The target is leucine-rich repeat-containing protein 20 from Rhabditida, and the sequence used here may cover just one of its domains. The site lies mainly on helices and loops near the start of the chain, where nonpolar side chains sit among several charged ones.

Target sequence: MSIVQSAGRGVTQVVERCEAAKESGFLDLSSCQLMYMADAVYMLIKGCEITRISIQDNAMKKFPKKFVIKFPTATILNMANNEITEIPSEVSTWTSLKGLNAAKNSMKVFPEAVLELKNLIYLDLNGNNIEEIDVDRLYTSLPGLIKLNLSVNENLKDAVKEKLKSLKPEKLDLIL

Starting design, a 78-residue minibinder with four helices: HIDVDKMTDKDVKKMLARFYLGIEDDEDADEFIANKENLRSLLTIAKIYSAAFNKVDKEELKSIRKLDKKFEEIVAAL

Modelled complex:
Amino acid sequence: MSIVQSAGRGVTQVVERCEAAKESGFLDLSSCQLMYMADAVYMLIKGCEITRISIQDNAMKKFPKKFVIKFPTATILNMANNEITEIPSEVSTWTSLKGLNAAKNSMKVFPEAVLELKNLIYLDLNGNNIEEIDVDRLYTSLPGLIKLNLSVNENLKDAVKEKLKSLKPEKLDLIL
Amino acid sequence: HIDVDKMTDKDVKKMLARFYLGIEDDEDADEFIANKENLRSLLTIAKIYSAAFNKVDKEELKSIRKLDKKFEEIVAAL
């Protein structure tokens, strides 16, 4: 299969997923071989209410920050298994989010913008490279959090792990 | 509200690489458009998206349609 044929199949898949999203409210761009988020996607689904988004299993290096403006009612974002290195500060205003799966990415710094997402109940940061977390701020900022996965962050400092366990709210399912 | 008639061939190539592929970094875009096969692939991608825009507001598509036509001419001359 030539590179041209492969590229065309990926885009046909994206177009089909966008058409389906108009009916379901679920923009499922998982496994579409995306390295970037094309502006053409936003044009295809303009005017549609998107409440769930998946970009999992792609090769993206940058968070598609236009999601914040284009999908203001989204409650779930799955961005797992990409190469994203940071979540930009614009995400702090994306307050509709209840679930964020950012597992298996390339973040070294805890994405502090998510601490402003007061409706967040599920946060998965498994398999990143996070080294430090302001645990007091995390638990005070997100008191409604029910599940937090921080496993497979090999450089997460032992002192931070101990603080995460010792200060853990009783209702929180913490995975280390 | 882009004036397509005043854009260079390079500007057209980079604008469409941004729009259809999301390539925003100038160095990445310059590397991408320097390859003739990349331009042919981009034209294929543009045609697939363009066929799907039939429900989009015609005024919003006007500039993109002009860019698509100019880009098709550029690729034909390769």

All structures and effects on binding described here are computed, not measured.

In the starting complex, the binder's first helix meets target D39, A40 and M43, and the stretch after it reaches target Y36. The third helix lies along target V11 and V15, while the next loop and the fourth helix cover target M43, L44 and K46. Each trial changes the best design so far and is compared with it.

Trial 1, G22V, gives a large predicted loss. Binder G22 sits in the loop after the first helix, just grazing target Y36, M37 and A38, and the valine variant cannot be placed reliably on the target. There may be no room for a side chain here, or the loop may need a backbone shape that only glycine adopts easily.

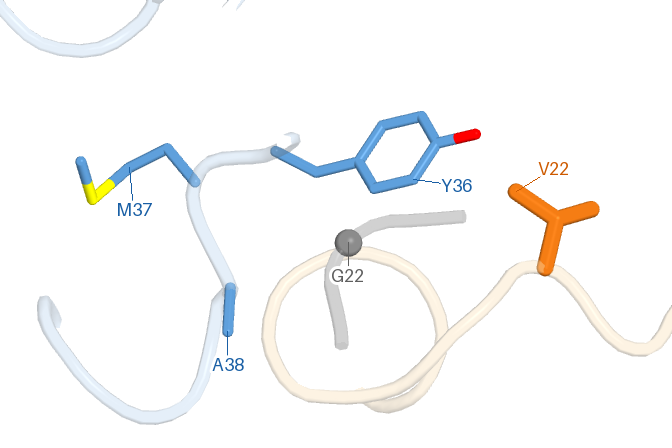
G22V laid onto the earlier pose near target Y36, M37 and A38, with the old residue in gray, the new side chain in orange and target residues in blue. In every panel, a dashed line is a polar contact in that particular model; only those that persist from model to model count as bonds in the text.

Trial 2, F19I + S41D + Y49F, is expected to make a weaker binder. I19 keeps the backbone hydrogen bonds to target D39 and A40 but loses the ring's packing against them and M43. D41, like the serine, only skims target V4, and F49 retains the tyrosine's contacts with target V11, V15, A40 and L44. Binder V56 and L61 also leave target M43. Thinner packing may outweigh the salt bridges that appear elsewhere, though the three changes are not separated here.

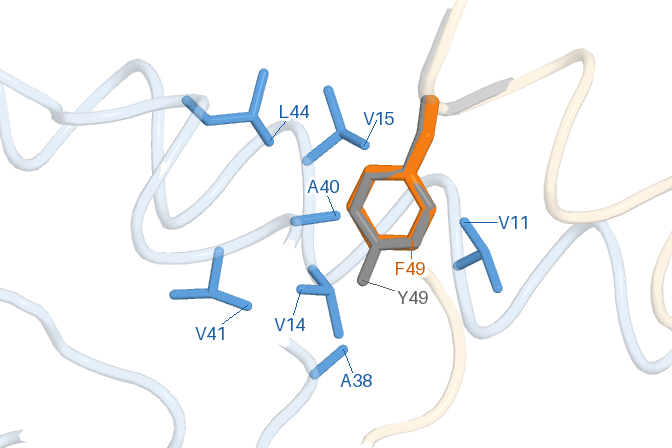
Y49F among target V11, V14, V15, A40 and L44.

In trial 3, L21F + G22L + F53W brings a large predicted loss. Binder L21 and G22 originally brush the target loop around Y36 and A38, while F53, just past the third helix, rests against target A40, M43 and L44. With all three enlarged, no dependable binding arrangement emerges, possibly because of crowding.

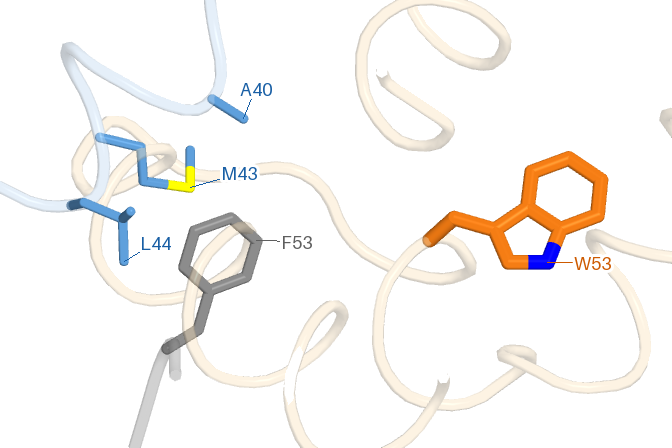
F53W superimposed on the earlier pose, with target A40, M43 and L44.

Trial 4 makes F19A alone, for a predicted loss. The hydrogen bonds to target D39 and A40 survive, since they use the binder's main chain, but a methyl group cannot replace the ring's packing against those residues and M43. This suggests that the side chain contributes something beyond the backbone bonds.

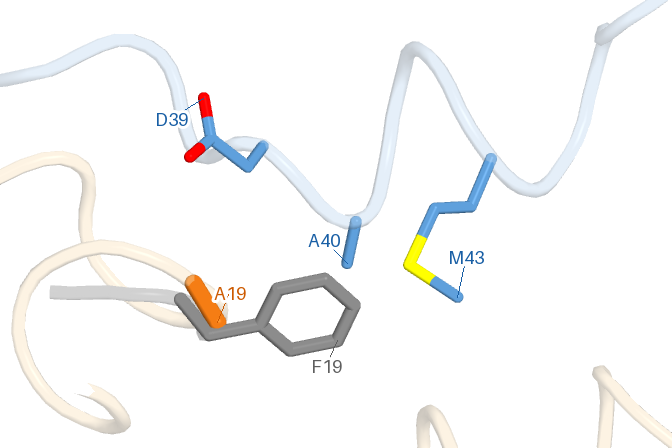
F19A beside target D39, A40 and M43.

With Y20V, trial 5 is expected to give a much weaker binder. Y20, in the binder's first helix, lies against target A40, whereas valine makes only a glancing contact with target A38. Packing by the fourth helix around target M43 and K46 also rearranges. A small target residue like alanine leaves space for a large partner, and valine is probably too short to fill it.

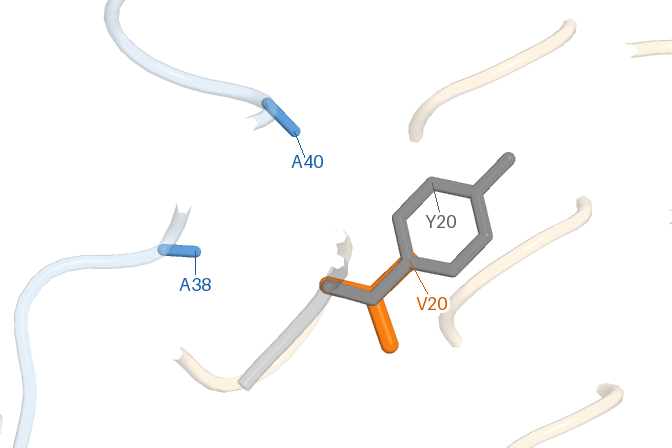
Y20V with target A38 and A40.

Trial 6 combines G22F + I45M + F53I, and the predicted loss is large. The changes put a ring at the binder's loop glycine, replace the isoleucine touching target V11 with a more flexible chain, and remove the ring covering target A40, M43 and L44. The resulting complex is too uncertain to show which matters most.

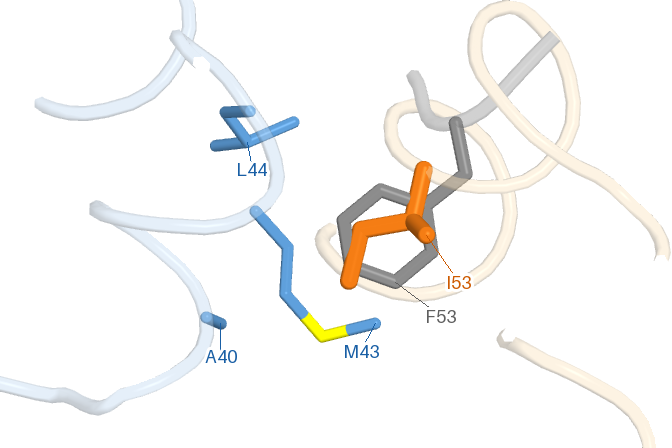
F53I with target A40, M43 and L44.

Trial 7, L21A + I45Q + F53Y, produces a large predicted loss. Binder L21 has little contact to give up, but I45 and F53 both meet nonpolar target side chains. Burying an amide or a hydroxyl there without a hydrogen-bond partner would be costly, although the variant has no trustworthy placement against which to check this.

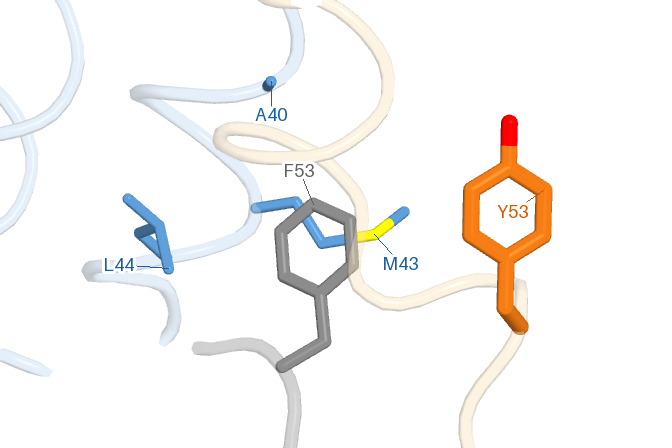
F53Y overlaid on the earlier pose, beside target A40, M43 and L44.

In trial 8, I23V + E37M + F53V is expected to yield a far weaker binder. Valines shorten both binder I23, which leans on target Y36, and F53, while E37 starts out only at the edge of target V4. Reduced nonpolar coverage is a plausible cause, but how this variant would dock is unresolved.

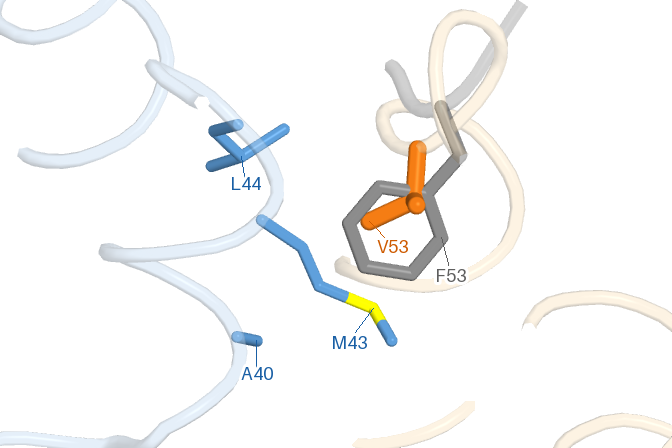
F53V near target A40, M43 and L44.

Trial 9, I23R + I48Q + F53L, comes out as a large predicted loss. Charged or polar groups replace the isoleucines against target Y36 and V11, and leucine replaces the flat ring at binder position 53. Again the binder finds no reliable position. Each of these F53 replacements has come with other changes, so the ring's own importance remains an inference.

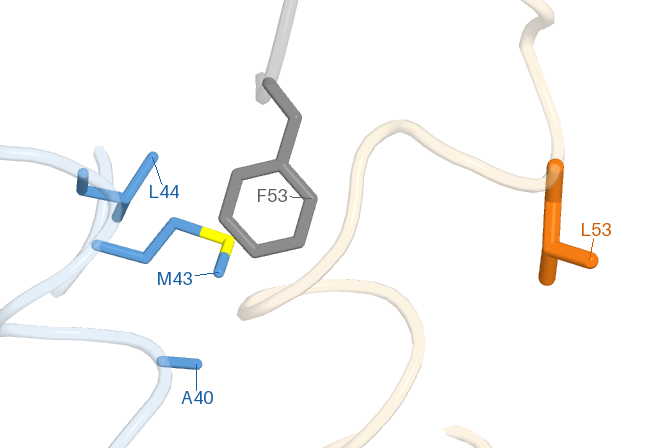
F53L placed on the earlier pose, with target A40, M43 and L44.

For trial 10, E37Q + V56R + E60R, a much weaker binder is expected. Binder V56 had touched target M43, and E60 had formed a salt bridge with target K46. Now none of the changed residues holds a lasting contact, the binder shifts, and its F53 leaves target A40. Two arginines plausibly suit a methionine and a positively charged lysine poorly.

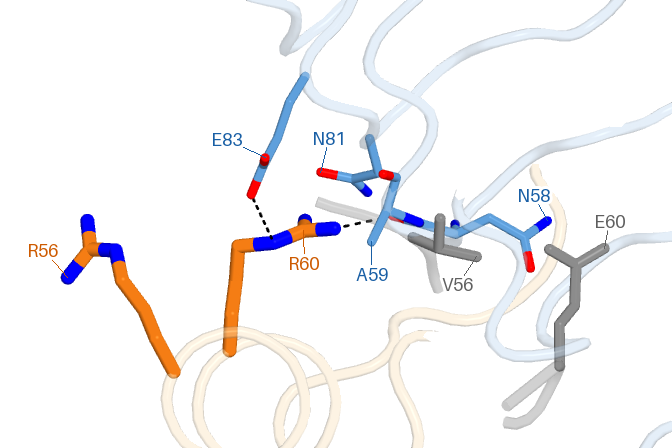
V56R + E60R, with the old binder laid onto the new pose near target N58, A59, N81 and E83.

Trial 11, D28E, gives a predicted gain. In the binder's second helix, aspartate already forms a hydrogen bond with target Y36. Glutamate keeps that bond and also settles against the tyrosine. The charge is the same, so the extra methylene probably supplies useful reach and contact surface. D28E is carried forward, and this variant replaces the start as the best design so far.

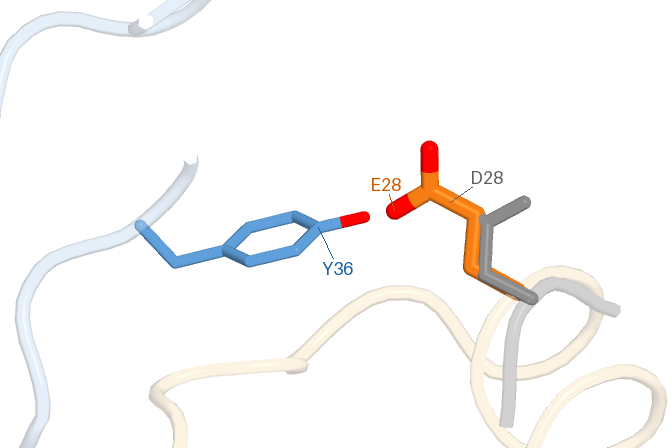
D28E beside target Y36.

In trial 12, F19D + L21V + G22N leads to a large predicted loss. Aspartate puts a negative charge where the binder's ring had met target D39, A40 and M43, and the glycine near target Y36 acquires a side chain. Repulsion from target D39 and strain in the binder loop are both possible, but the modelled complex is too doubtful to distinguish them.

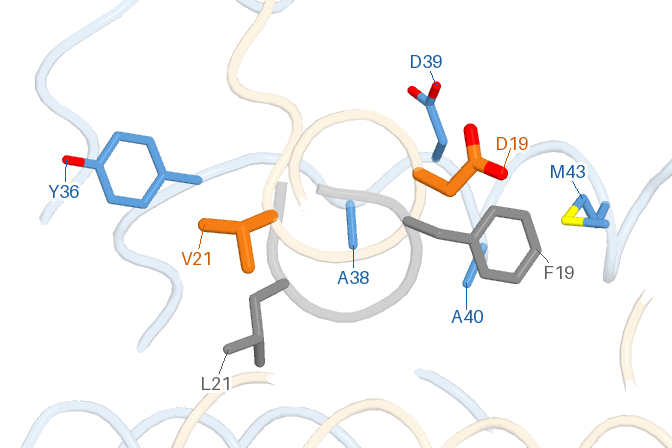
F19D + L21V with target Y36, A38, D39, A40 and M43.

Trial 13 isolates F19I, which is expected to give a weaker binder. As with alanine, the backbone bonds to target D39 and A40 remain while the ring's packing disappears. Binder I64 picks up contact with target M43, apparently without making up the difference.

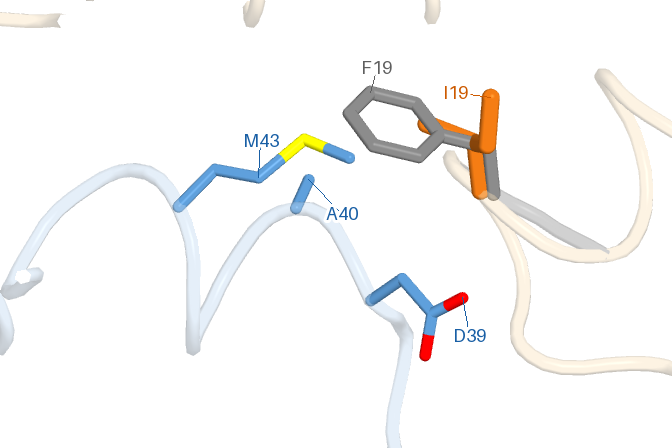
F19I next to target D39, A40 and M43.

Trial 14, V56L, results in a predicted loss. Either side chain at this binder loop position touches target M43, but with leucine, binder A52 loses contact with target V15. In this setting, the longer chain may nudge the end of the third helix away.

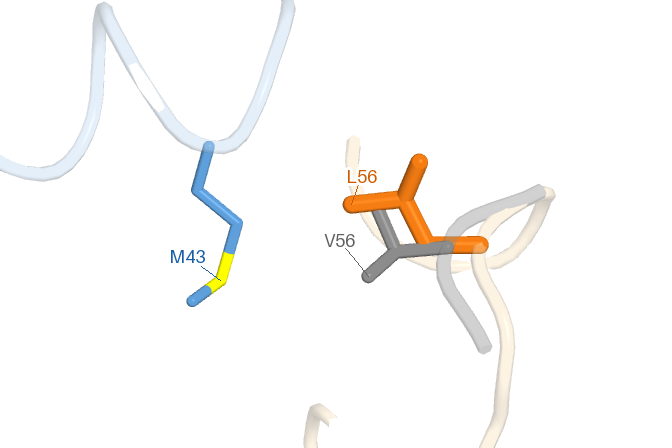
V56L beside target M43.

Trial 15 joins F19I + D26E + V56L, for a predicted gain. I19 keeps its backbone bonds and this time reaches target M43, as does L56. Binder Y49 adds target V14, binder N54 hydrogen-bonds to target K22, and binder K55 lies against that same lysine. Binder A52 leaves target V15, and binder E60 loses its packing against target K46 but keeps the salt bridge.

F19I and V56L each fared worse alone, and position 26, in the second helix, has no persistent target contact before or after. D26E might act indirectly, or the other two changes might fit better together, but no variant separates these explanations. All three are carried forward.

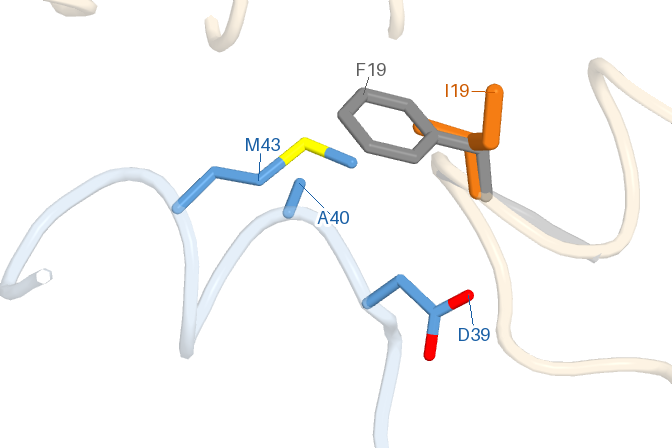
F19I in the combined variant, with target D39, A40 and M43.

With E28I, trial 16 is expected to produce a weaker binder. Isoleucine cannot make glutamate's hydrogen bond to target Y36 and only brushes that residue and target I3. Farther away, binder N54 and K55 lose their contacts with target lysines. Together with D28E, this suggests that position 28 benefits from both length and a polar tip.

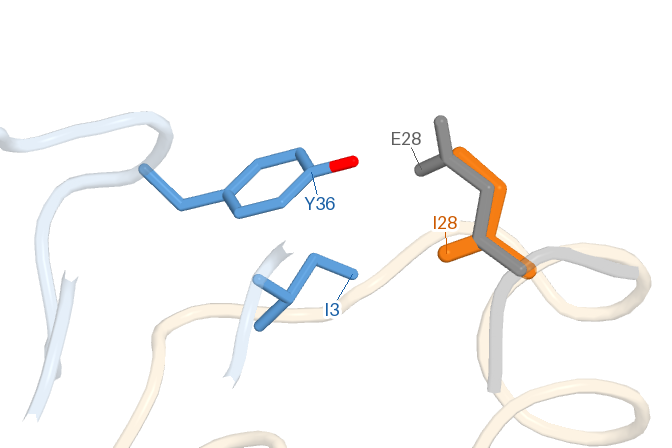
E28I near target I3 and Y36.

Trial 17, Y49I + K55D + E60Q, shows a large predicted loss. I49 still meets target V11, A40 and L44 but falls short of V14 and V15. D55 largely withdraws from target K22 and K46, and Q60 trades the salt bridge with K46 for a hydrogen bond. Binder N54 also loses its bond to target K22. A new salt bridge from binder D57 to target K46 seems insufficient to offset these losses, whose separate costs are unknown.

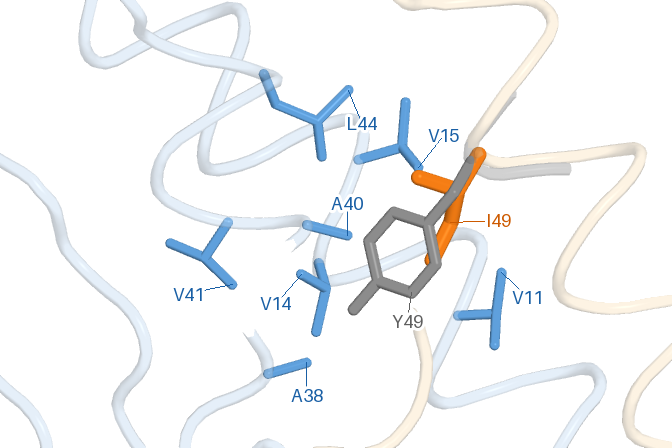
Y49I among target V11, V14, V15, A40 and L44.

In trial 18, L16A is expected to make a stronger binder. Neither residue at this position in the first helix touches the target consistently, and the only added contact is between binder Y49 and target A38. The smaller side chain may let the helices settle differently, but the contacts do not clearly explain the result. L16A is kept.

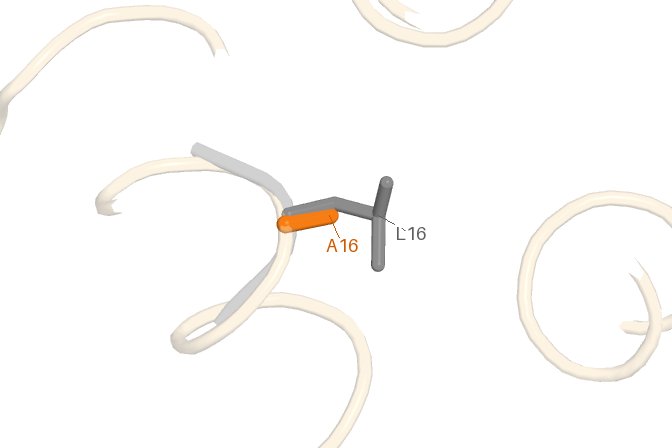
L16A in the binder, with no target residue near enough to be drawn.

The best design overall carries L16A + F19I + D26E + D28E + V56L, a large predicted gain over the start, and its interface is modelled with confidence.

Final sequence: HIDVDKMTDKDVKKMAARIYLGIEDEEEADEFIANKENLRSLLTIAKIYSAAFNKLDKEELKSIRKLDKKFEEIVAAL

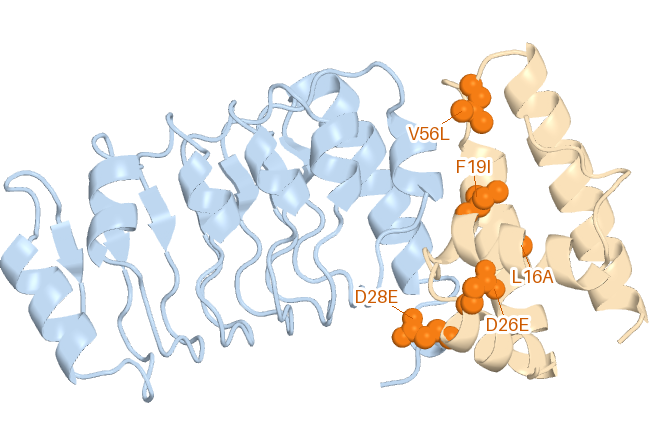
The whole final complex, with the target in pale blue, the binder in pale orange and side chains that differ from the start as orange spheres.

Against this target, the predictions favor broad nonpolar coverage. Binder I45 and I48 cover target V11, aromatic Y49 spans from target V11, V14 and V15 to A38, A40 and L44, and the rings of Y20 and F53 close around target A40. Hydrophobic side chains at binder positions 19, 53, 56 and 64 surround target M43, although I19 and L56 are favored only as a set with E26. Away from the interface, alanine is preferred to leucine at binder position 16.

Around that core, the favored design makes matched polar contacts: backbone hydrogen bonds from position 19 to target D39 and A40, a glutamate at 28 for target Y36, N54 for target K22, and acidic E24 and E60 for target K66 and K46. The clearest things to avoid are cutting binder position 19 down to alanine, shortening Y20 and removing the polar tip at 28. The predictions also argue for keeping glycine at 22. On the less direct evidence of combined changes, they discourage replacing F53, shrinking Y49, making binder positions 23, 45 or 48 polar, and placing arginines opposite target M43 and K46.